# Shaping a minibinder for a RimI-like acetylase

The surface this binder covers is a patchwork of loops, helical segments and a little strand, with many acidic side chains among its aromatic and other residues. It belongs to a ribosomal protein S18 acetylase RimI-like enzyme from Actinomycetes, and the sequence used here may be just one domain of that protein.

Target sequence: MTDVVDLRPITDDDATLLVVATAGNLSWSGQHFTEADVRTRPEFRHYTRLVGSRGDFGFVALRAGVPVGVGWALFLPADDPGYGFVDGAIPEISLWVRADARGSGVGRMLLRRLQHEAVLKRIPKLSLSVEEGNRAARLYAAEGFVPVVGREDDGVMLWSGEAAVGTPRSR

The starting minibinder, 84 residues long: MSRNIEAVVDGYRIRLLSLEPEPYYAKARLYVEDPEGNEKEIVVRVLRDGDRWLMRQVVRVIRGDKAVTPAMRAAIGEFVDRYL

The two are predicted to dock like this:
């Protein structure tokens, strides 16, 4: 808690962390999906690997060198969509924070870093899916995500960073 | 096509209102009445598991109180597993 949280880009060495994060995200509401489920089911597995040629990106949050969270953005295609899919040109984001680090601002830090990276890469929009009652919905709303008309039953929200696209920003 | 599936699970009366397929899951719209008679209409995401459906998550509460208790969630899961 007293140590600074650092962010670094996700690399191929983080594959196990993404499996853990995906399993954790799937299990928050009492349904238990294992890491083995995440590795074997295609609807989960596609969340566990960044494809650089596709433009995927993400960040690991570290406290004293130990991962405490991860945030990532995937350009999943229309024929292999994620839960928050809107369009092939709009990456879907995921966030996960280790239970003992929740409530300390790590989730907001990761989200803002993803939004900043989207601006730097000239990606005008980010999407996600969040289920009813998930506290993360408040974070997303506070950071500018809005429900997508006609996709409310999917829990889909969208962020638009268009106002910042024409001006490079440091960070 | 509409399906006429209704059951009582652990005191919850649950009825399937519609089942809309997607590439990796379906959206099941459900009517749910708790043991006290309080009504809800909800959307749940269900996953294909062989010839059966498995409850994944409650996505939205369309009508009724927003809280979905662990007991209600378990009853919905059993409804999906046994009757859907």
């Amino acid at each position: 808690m007293t140590d600074v949280v650092d962010l670094r880009p996700i690399t191929d060495d983080d594959a196990t962390l993404l499996v853990v994060a995906t399993a954790g995200n799937l299990s928050w509401s009492g349904q238990h999906f294992t890491e083995a489920d995440v590795r074997t089911r295609p609807e989960f597995r596609h969340y566990t690997r960044l494809v650089g040629s596709r433009g995927d990106f993400g960040f690991v949050a570290l406290r004293a060198g130990v991962p405490v969270g991860v945030g990532w953005a995937l350009f999943l295609p229309a024929d292999d969509p994620g839960y928050g899919f809107v369009d092939g040109a709009i990456p879907e984001i995921s966030l996960w924070v280790r239970a003992d680090a929740r409530g300390s601002g790590v989730g907001r830090m990761l989200l803002r870093r993803l939004q900043h990276e989207a601006v730097l890469k000239r990606i005008p929009k980010l999407s996600l899916s969040v289920e009813e009652g998930n506290r993360a919905a408040r974070l997303y709303a506070a950071e500018g995500f809005v429900p997508v008309v006609g996709r409310e039953d999917d829990g889909v929200m969208l962020w638009s960073g268009e106002a910042a696209v024409g001006t490079p920003r440091s960070r | 096509m509409s399906r006429n599936i209704e059951a009582v699970v652990d005191g919850y009366r649950i009825r399937l209102l519609s089942l809309e397929p997607e590439p990796y899951y379906a959206k099941a719209r459900l009517y749910v009445e708790d043991p006290e008679g309080n009504e809800k209409e909800i959307v749940v995401r269900v996953l294909r598991d062989g010839d059966r459906w498995l409850m994944r998550q409650v996505v939205r509460v369309i009508r009724g109180d927003k809280a979905v208790t662990p007991a209600m969630r378990a009853a919905i899961g059993e409804f999906v597993d046994r009757y859907l």

Every structure and binding outcome here is a computational prediction, and none comes from an experiment. Each variant is built on the best design so far, called the baseline, and compared with it. Changes are always made to the binder.

## Variant 1: V61H

Binder Val61, on strand 5, becomes a larger, more polar histidine. The starting design has no reliable placement on the target, so the valine has no contacts to describe.

Predicted affinity is diminished versus the baseline. The variant cannot be placed reliably either, which leaves the result without a structural explanation. Val61 stays.

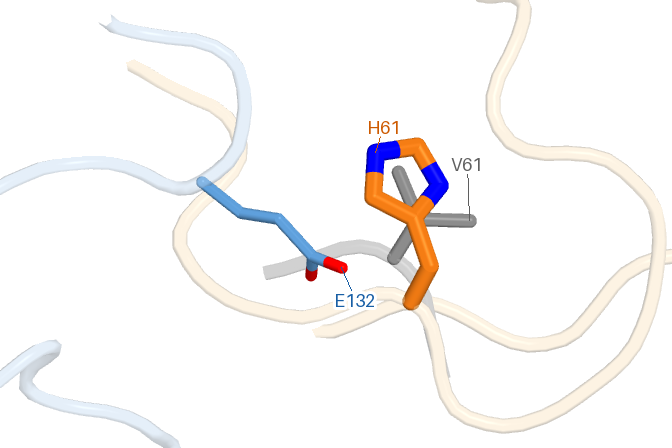
V61H beside target Glu132, with the old side chain in gray, the new one in orange and the target in blue. The close-ups each come from a single predicted structure, whose polar contacts are dashed; the text follows the consensus of the predictions, so the two can differ.

## Variant 2: K27E

On strand 3, binder Lys27 becomes glutamate, turning a positive charge negative. The lysine has no established partner at this stage.

One would expect this variant to bind more weakly than the baseline. Its position on the target remains uncertain. Extra negative charge may be unwelcome near an acidic surface, though no contacts confirm that, and the change is dropped.

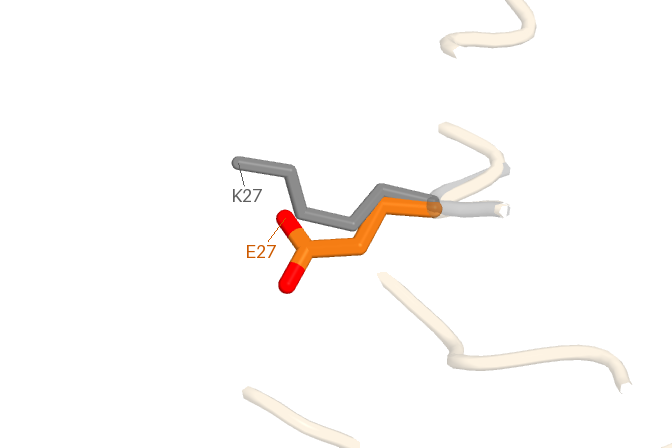
K27E, with the old binder laid onto the new pose and no target residue close enough to draw.

## Variant 3: Y24V and Y25E

Two neighboring tyrosines in a binder loop, neither with assignable contacts, become valine and glutamate.

Following these changes, the modelled complex is less stable. There is still no trustworthy binding arrangement, and the effects of the two substitutions cannot be separated. Both tyrosines remain.

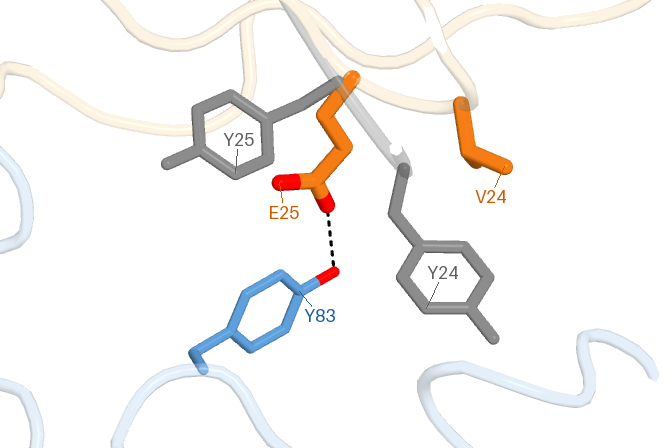
Y24V and Y25E with target Tyr83, the old binder laid onto the new pose.

## Variant 4: R56Y and V58P

On strand 5, binder Arg56 becomes tyrosine and Val58 becomes proline. What the original residues touch is unresolved.

The pair is predicted to render the binder less potent than the baseline, and its placement stays unclear. Proline lacks a backbone NH and often disrupts strands, but the tyrosine could also be responsible. Neither change is kept.

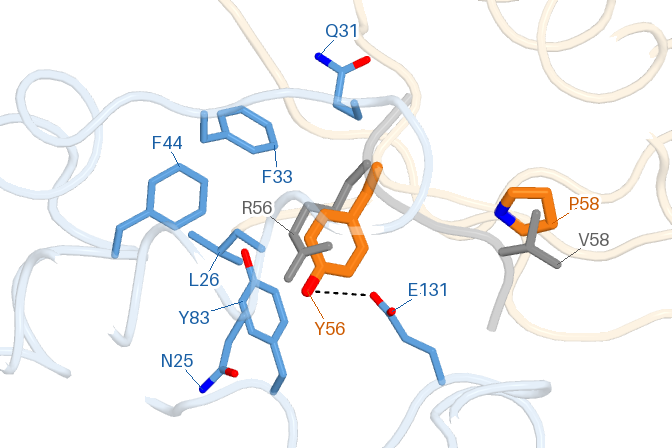
R56Y and V58P with target residues including Phe33, Phe44, Tyr83 and Glu131.

## Variant 5: R48P

Binder Arg48, on strand 4 and likewise without defined contacts, trades its long, charged side chain for a proline ring.

Predicted affinity improves over the baseline, and the binder now takes up a well-defined position. The backbone of Pro48 hydrogen-bonds to target Arg41. Removing a positive charge near that arginine may help, as may stiffening the local backbone. R48P is carried forward.

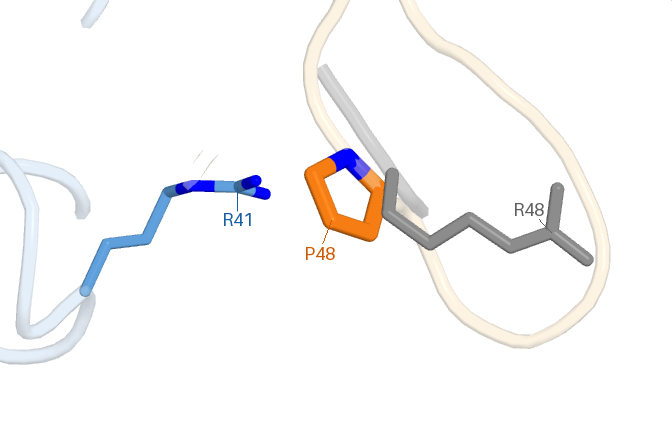
R48P beside target Arg41.

## Variant 6: L54I and M55I

Two binder residues on strand 5 become isoleucine. In the baseline, Leu54 rests against target Phe33, and the backbone of Met55 hydrogen-bonds to target Gln31.

One would expect this variant to bind more tightly than the baseline. Ile54 keeps the Phe33 contact, while Ile55 only grazes Gln31 and Phe33. More happens elsewhere: binder Arg56 meets target Tyr83, and binder Arg60 moves its salt bridge from target Asp153 to Glu132, adding a hydrogen bond to the backbone of target Glu152. Binder Glu22 no longer sits near the like charge of target Asp154, although binder Lys27 also loses contact with that residue.

Isoleucine branches close to the backbone and suits strands, so the pair may help by adjusting how strand 5 sits. Both changes are kept, with their separate contributions unknown.

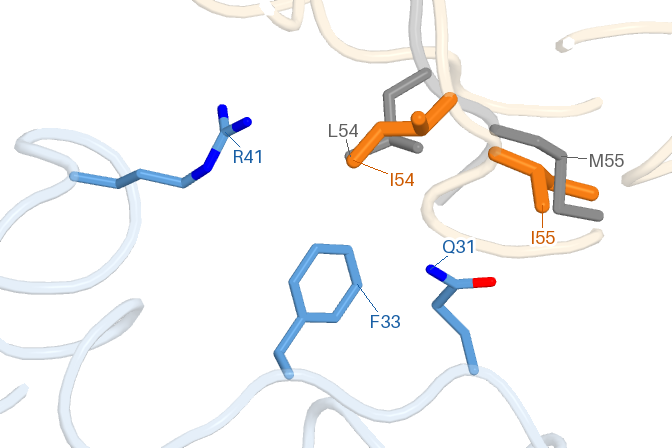
L54I and M55I with target Gln31, Phe33 and Arg41.

## Variant 7: V58P

Proline replaces binder Val58, this time as the only change. The valine, on strand 5, just brushes target Glu131 and Glu132.

Following V58P, the predicted complex is far less stable, and the binder loses its defined placement. Such light contacts hardly account for so large a loss. More likely, proline distorts the strand or removes a backbone hydrogen-bond donor that it needs. Val58 stays.

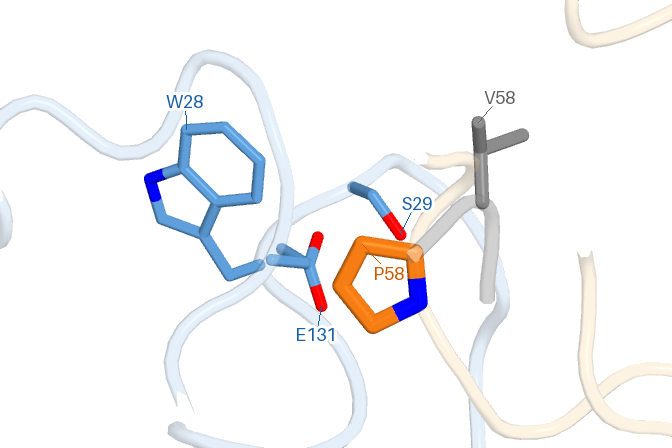
V58P laid onto the earlier design's pose, with target Trp28, Ser29 and Glu131.

## Variant 8: Y24T

Binder Tyr24 becomes threonine. From its loop, the tyrosine lies against target Pro42, Glu43 and Asp80 and hydrogen-bonds to Asp80.

Y24T is predicted to make the binder far less potent than the baseline, with no dependable binding arrangement. Threonine also carries a hydroxyl, but probably has neither the reach nor the broad surface to stand in for the ring. The change is discarded.

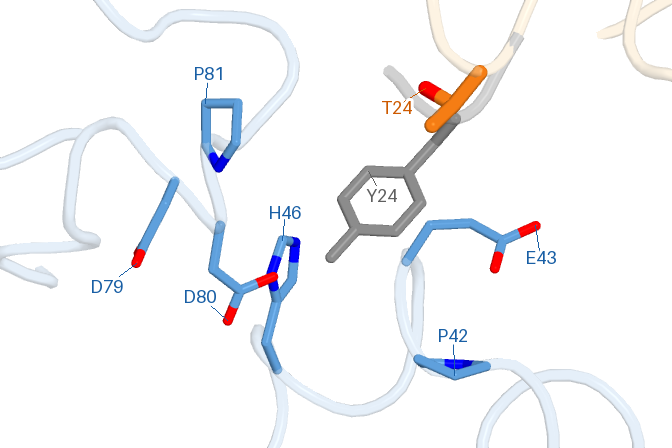
Y24T with target residues including Pro42, Glu43 and Asp80.

## Variant 9: Y25T and Q57M

Binder Tyr25, a loop residue that leans on target Tyr83, becomes threonine. Binder Gln57, which hydrogen-bonds from strand 5 to target Glu131, becomes methionine.

Computed affinity is greatly diminished versus the baseline, and the binder can no longer be placed with confidence. One change removes an aromatic ring and the other a hydrogen-bonding amide, so either or both could be responsible. Neither is retained.

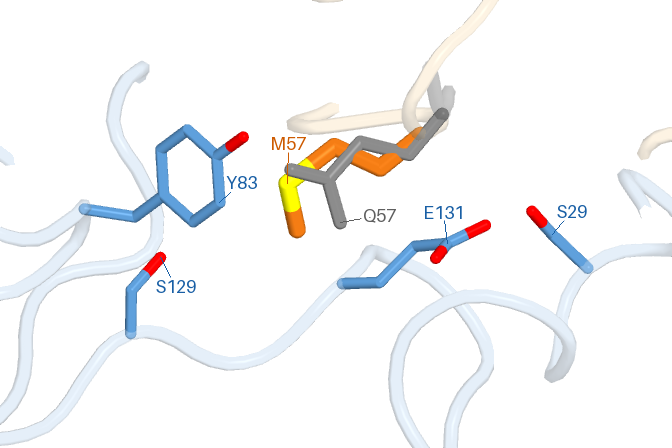
Q57M with target Ser29, Tyr83, Ser129 and Glu131.

## Variant 10: R60N

Binder Arg60, on strand 5, shortens to a neutral asparagine. The arginine forms a salt bridge with target Glu132, hydrogen-bonds to the backbones of Val130 and Glu152, and touches Asp153.

One would expect R60N to bind more weakly than the baseline. Asn60 contacts target Glu152 and hydrogen-bonds to Asp153, but the salt bridge is gone, as is the backbone hydrogen bond from binder Val61 to target Glu132. New packing of binder Gln57 against target Glu131, and binder Val59 against target Asp153, apparently cannot compensate. This acidic patch seems to favor a long, positive side chain, and Arg60 stays.

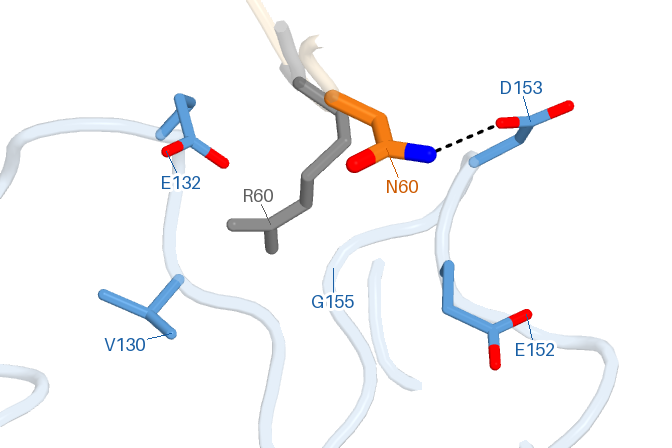
R60N with target Val130, Glu132, Glu152, Asp153 and Gly155.

## Variant 11: R56I

Binder Arg56 becomes isoleucine. From strand 5, the arginine lies among target Leu26, Phe33, Phe44 and Tyr83 and hydrogen-bonds to the Leu26 backbone.

Following R56I, the modelled complex is less stable. Of those partners, Ile56 keeps only Phe33. Binder Arg60 loses its bonds to target Glu132 and Glu152, and binder Glu22 again approaches the like-charged target Asp154, although binder Lys27 and Gln57 gain some packing. Isoleucine's shape may leave this largely aromatic pocket poorly filled. The baseline is unchanged.

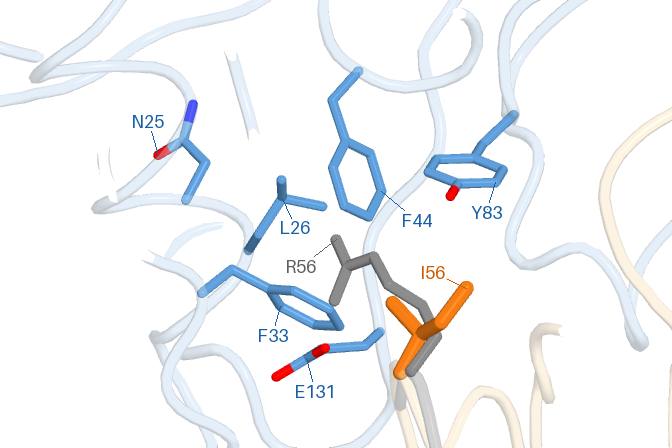
R56I with target residues including Leu26, Phe33, Phe44 and Tyr83.

## Variant 12: P23E

Binder Pro23, a loop residue resting on target Pro81, becomes glutamate.

The prediction is that P23E renders the binder far less potent than the baseline, leaving it without a clear position on the target. Target Asp79 and Asp80 immediately precede Pro81, so charge repulsion is a plausible cause. The glutamate is not kept.

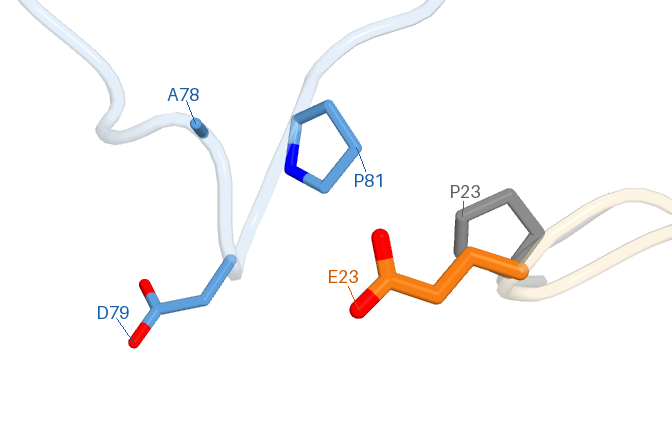
P23E laid onto the earlier design's pose, with target Ala78, Asp79 and Pro81.

## Variant 13: P23I

The same binder proline, still against target Pro81, now becomes isoleucine.

Predicted affinity improves over the baseline. Ile23 touches target Asp79 as well as Pro81, and binder Tyr24 also reaches Pro81, although binder Ile54 slips away from target Phe33. A larger nonpolar side chain seems to cover this target loop better. The result also suggests that glutamate's problem lies in its charge or polarity more than in the loss of proline's rigidity. P23I joins the baseline.

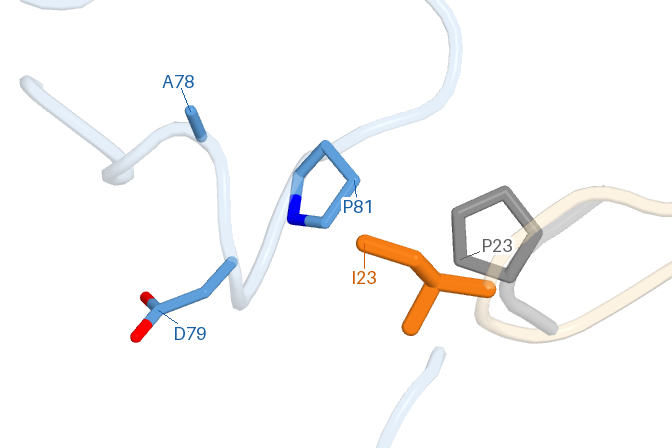
P23I with target Ala78, Asp79 and Pro81.

## Variant 14: V61H

Histidine again replaces binder Val61 on strand 5. In this baseline, the valine sits against target Glu132 and hydrogen-bonds to it through the backbone.

One would expect this variant to bind about as tightly as the baseline. His61 preserves both interactions. Binder Ile54 regains target Phe33, while binder Arg60 exchanges its bonds to target Glu132 and Glu152 for a salt bridge with Asp153.

A backbone hydrogen bond can survive a side-chain swap, which may explain the tolerance here. The same change is unfavorable in the starting design, so that tolerance appears to depend on context. Val61 stays.

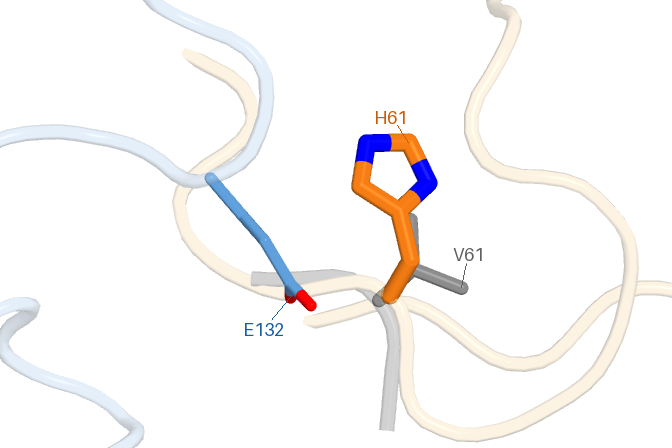
V61H beside target Glu132.

## Variant 15: R56L

Binder Arg56 becomes leucine. The arginine is still surrounded by target Leu26, Phe33, Phe44 and Tyr83, with hydrogen bonds to Tyr83 and the Leu26 backbone.

Following R56L, the predicted complex is more stable. Leu56 gives up Leu26 and the hydrogen bonds but keeps Phe33, Phe44 and Tyr83. Nearby, binder Leu47 meets target Arg41, and binder Ile54 returns to target Phe33.

Leucine and isoleucine have the same atoms, but leucine branches farther from the backbone. That shape may let it reach the rings isoleucine misses, while avoiding the cost of burying arginine's charge. The comparison is imperfect because the two baselines differ at position 23. R56L is carried forward.

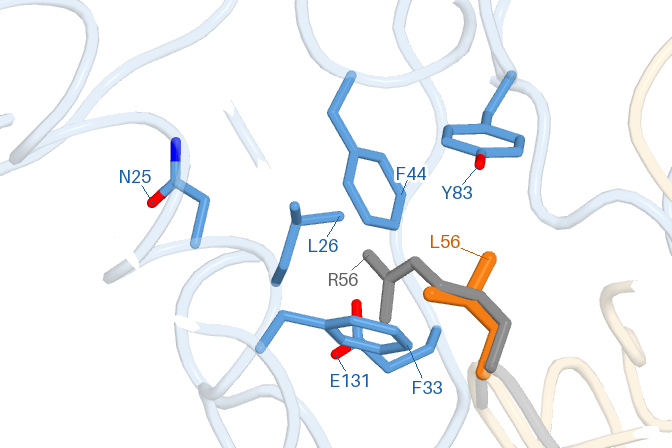
R56L with target residues including Leu26, Phe33, Phe44 and Tyr83.

## Variant 16: R73T

On helix 1, binder Arg73 becomes threonine. The arginine hydrogen-bonds to target Ser29.

R73T is predicted to render the binder more potent than the baseline. Thr73 makes only glancing contact with Ser29, but binder Val58 gains a backbone-to-backbone hydrogen bond with target Glu132, and binder Val68 settles against that same residue. Binder Arg60 gains a salt bridge with target Asp153 and loses its hydrogen bond to the Glu152 backbone. The shorter side chain may allow strand 5 to seat more closely. R73T is kept.

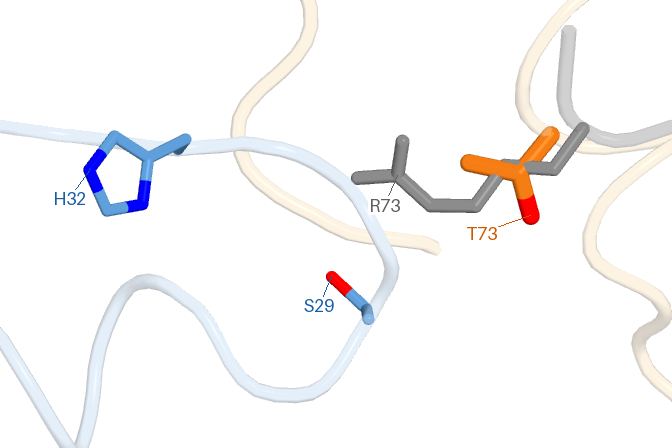
R73T with target Ser29 and His32.

## The resulting design

The best design is variant 16, which carries P23I, R48P, L54I, M55I, R56L and R73T. It is predicted to bind far better than the starting design, and its interface is modelled with confidence.

Final sequence: MSRNIEAVVDGYRIRLLSLEPEIYYAKARLYVEDPEGNEKEIVVRVLPDGDRWIILQVVRVIRGDKAVTPAMTAAIGEFVDRYL

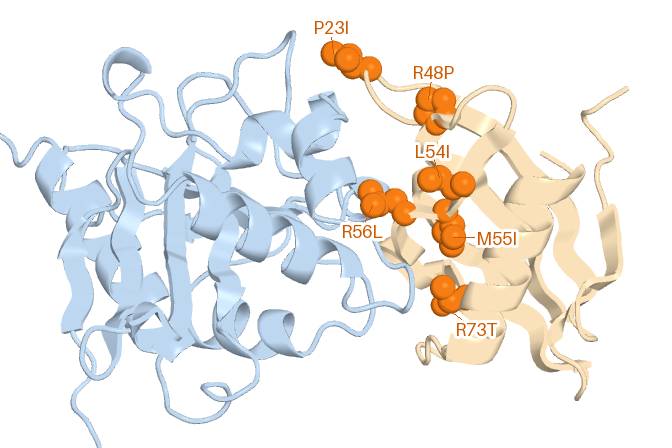
The whole final complex, with the target in pale blue, the binder in pale orange and the side chains that differ from the start as orange spheres.

## What this target wants from a binder

The predictions favor nonpolar side chains of suitable shape against target Phe33, Phe44 and Tyr83. Leucine at binder position 56 fits best among the residues tried, supported by Leu47, Ile54 and Tyr25. Against the target loop from Asp79 to Pro81, they favor a nonpolar isoleucine at binder position 23 and a tyrosine at 24, which offers both a broad ring and a hydrogen bond.

The target's acidic patch is met by positive side chains. In the final model, binder Arg60 pairs with target Asp153, binder Lys27 pairs with target Asp154, and binder Arg45 hydrogen-bonds to target Ser129 and the backbones of Tyr83 and Asp154. Beside target Arg41, proline is favored over arginine at binder position 48, and binder Asp49 supplies a salt bridge.

The backbone matters too. Binder Val58, Val59 and Val61 all use it to hydrogen-bond to target Glu132, so strand-friendly residues suit these positions, and a small side chain at 73 may help them get close.

The predictions argue against proline at binder position 58, glutamate at 23 or 27, isoleucine at 56, and short replacements for Tyr24 or Arg60.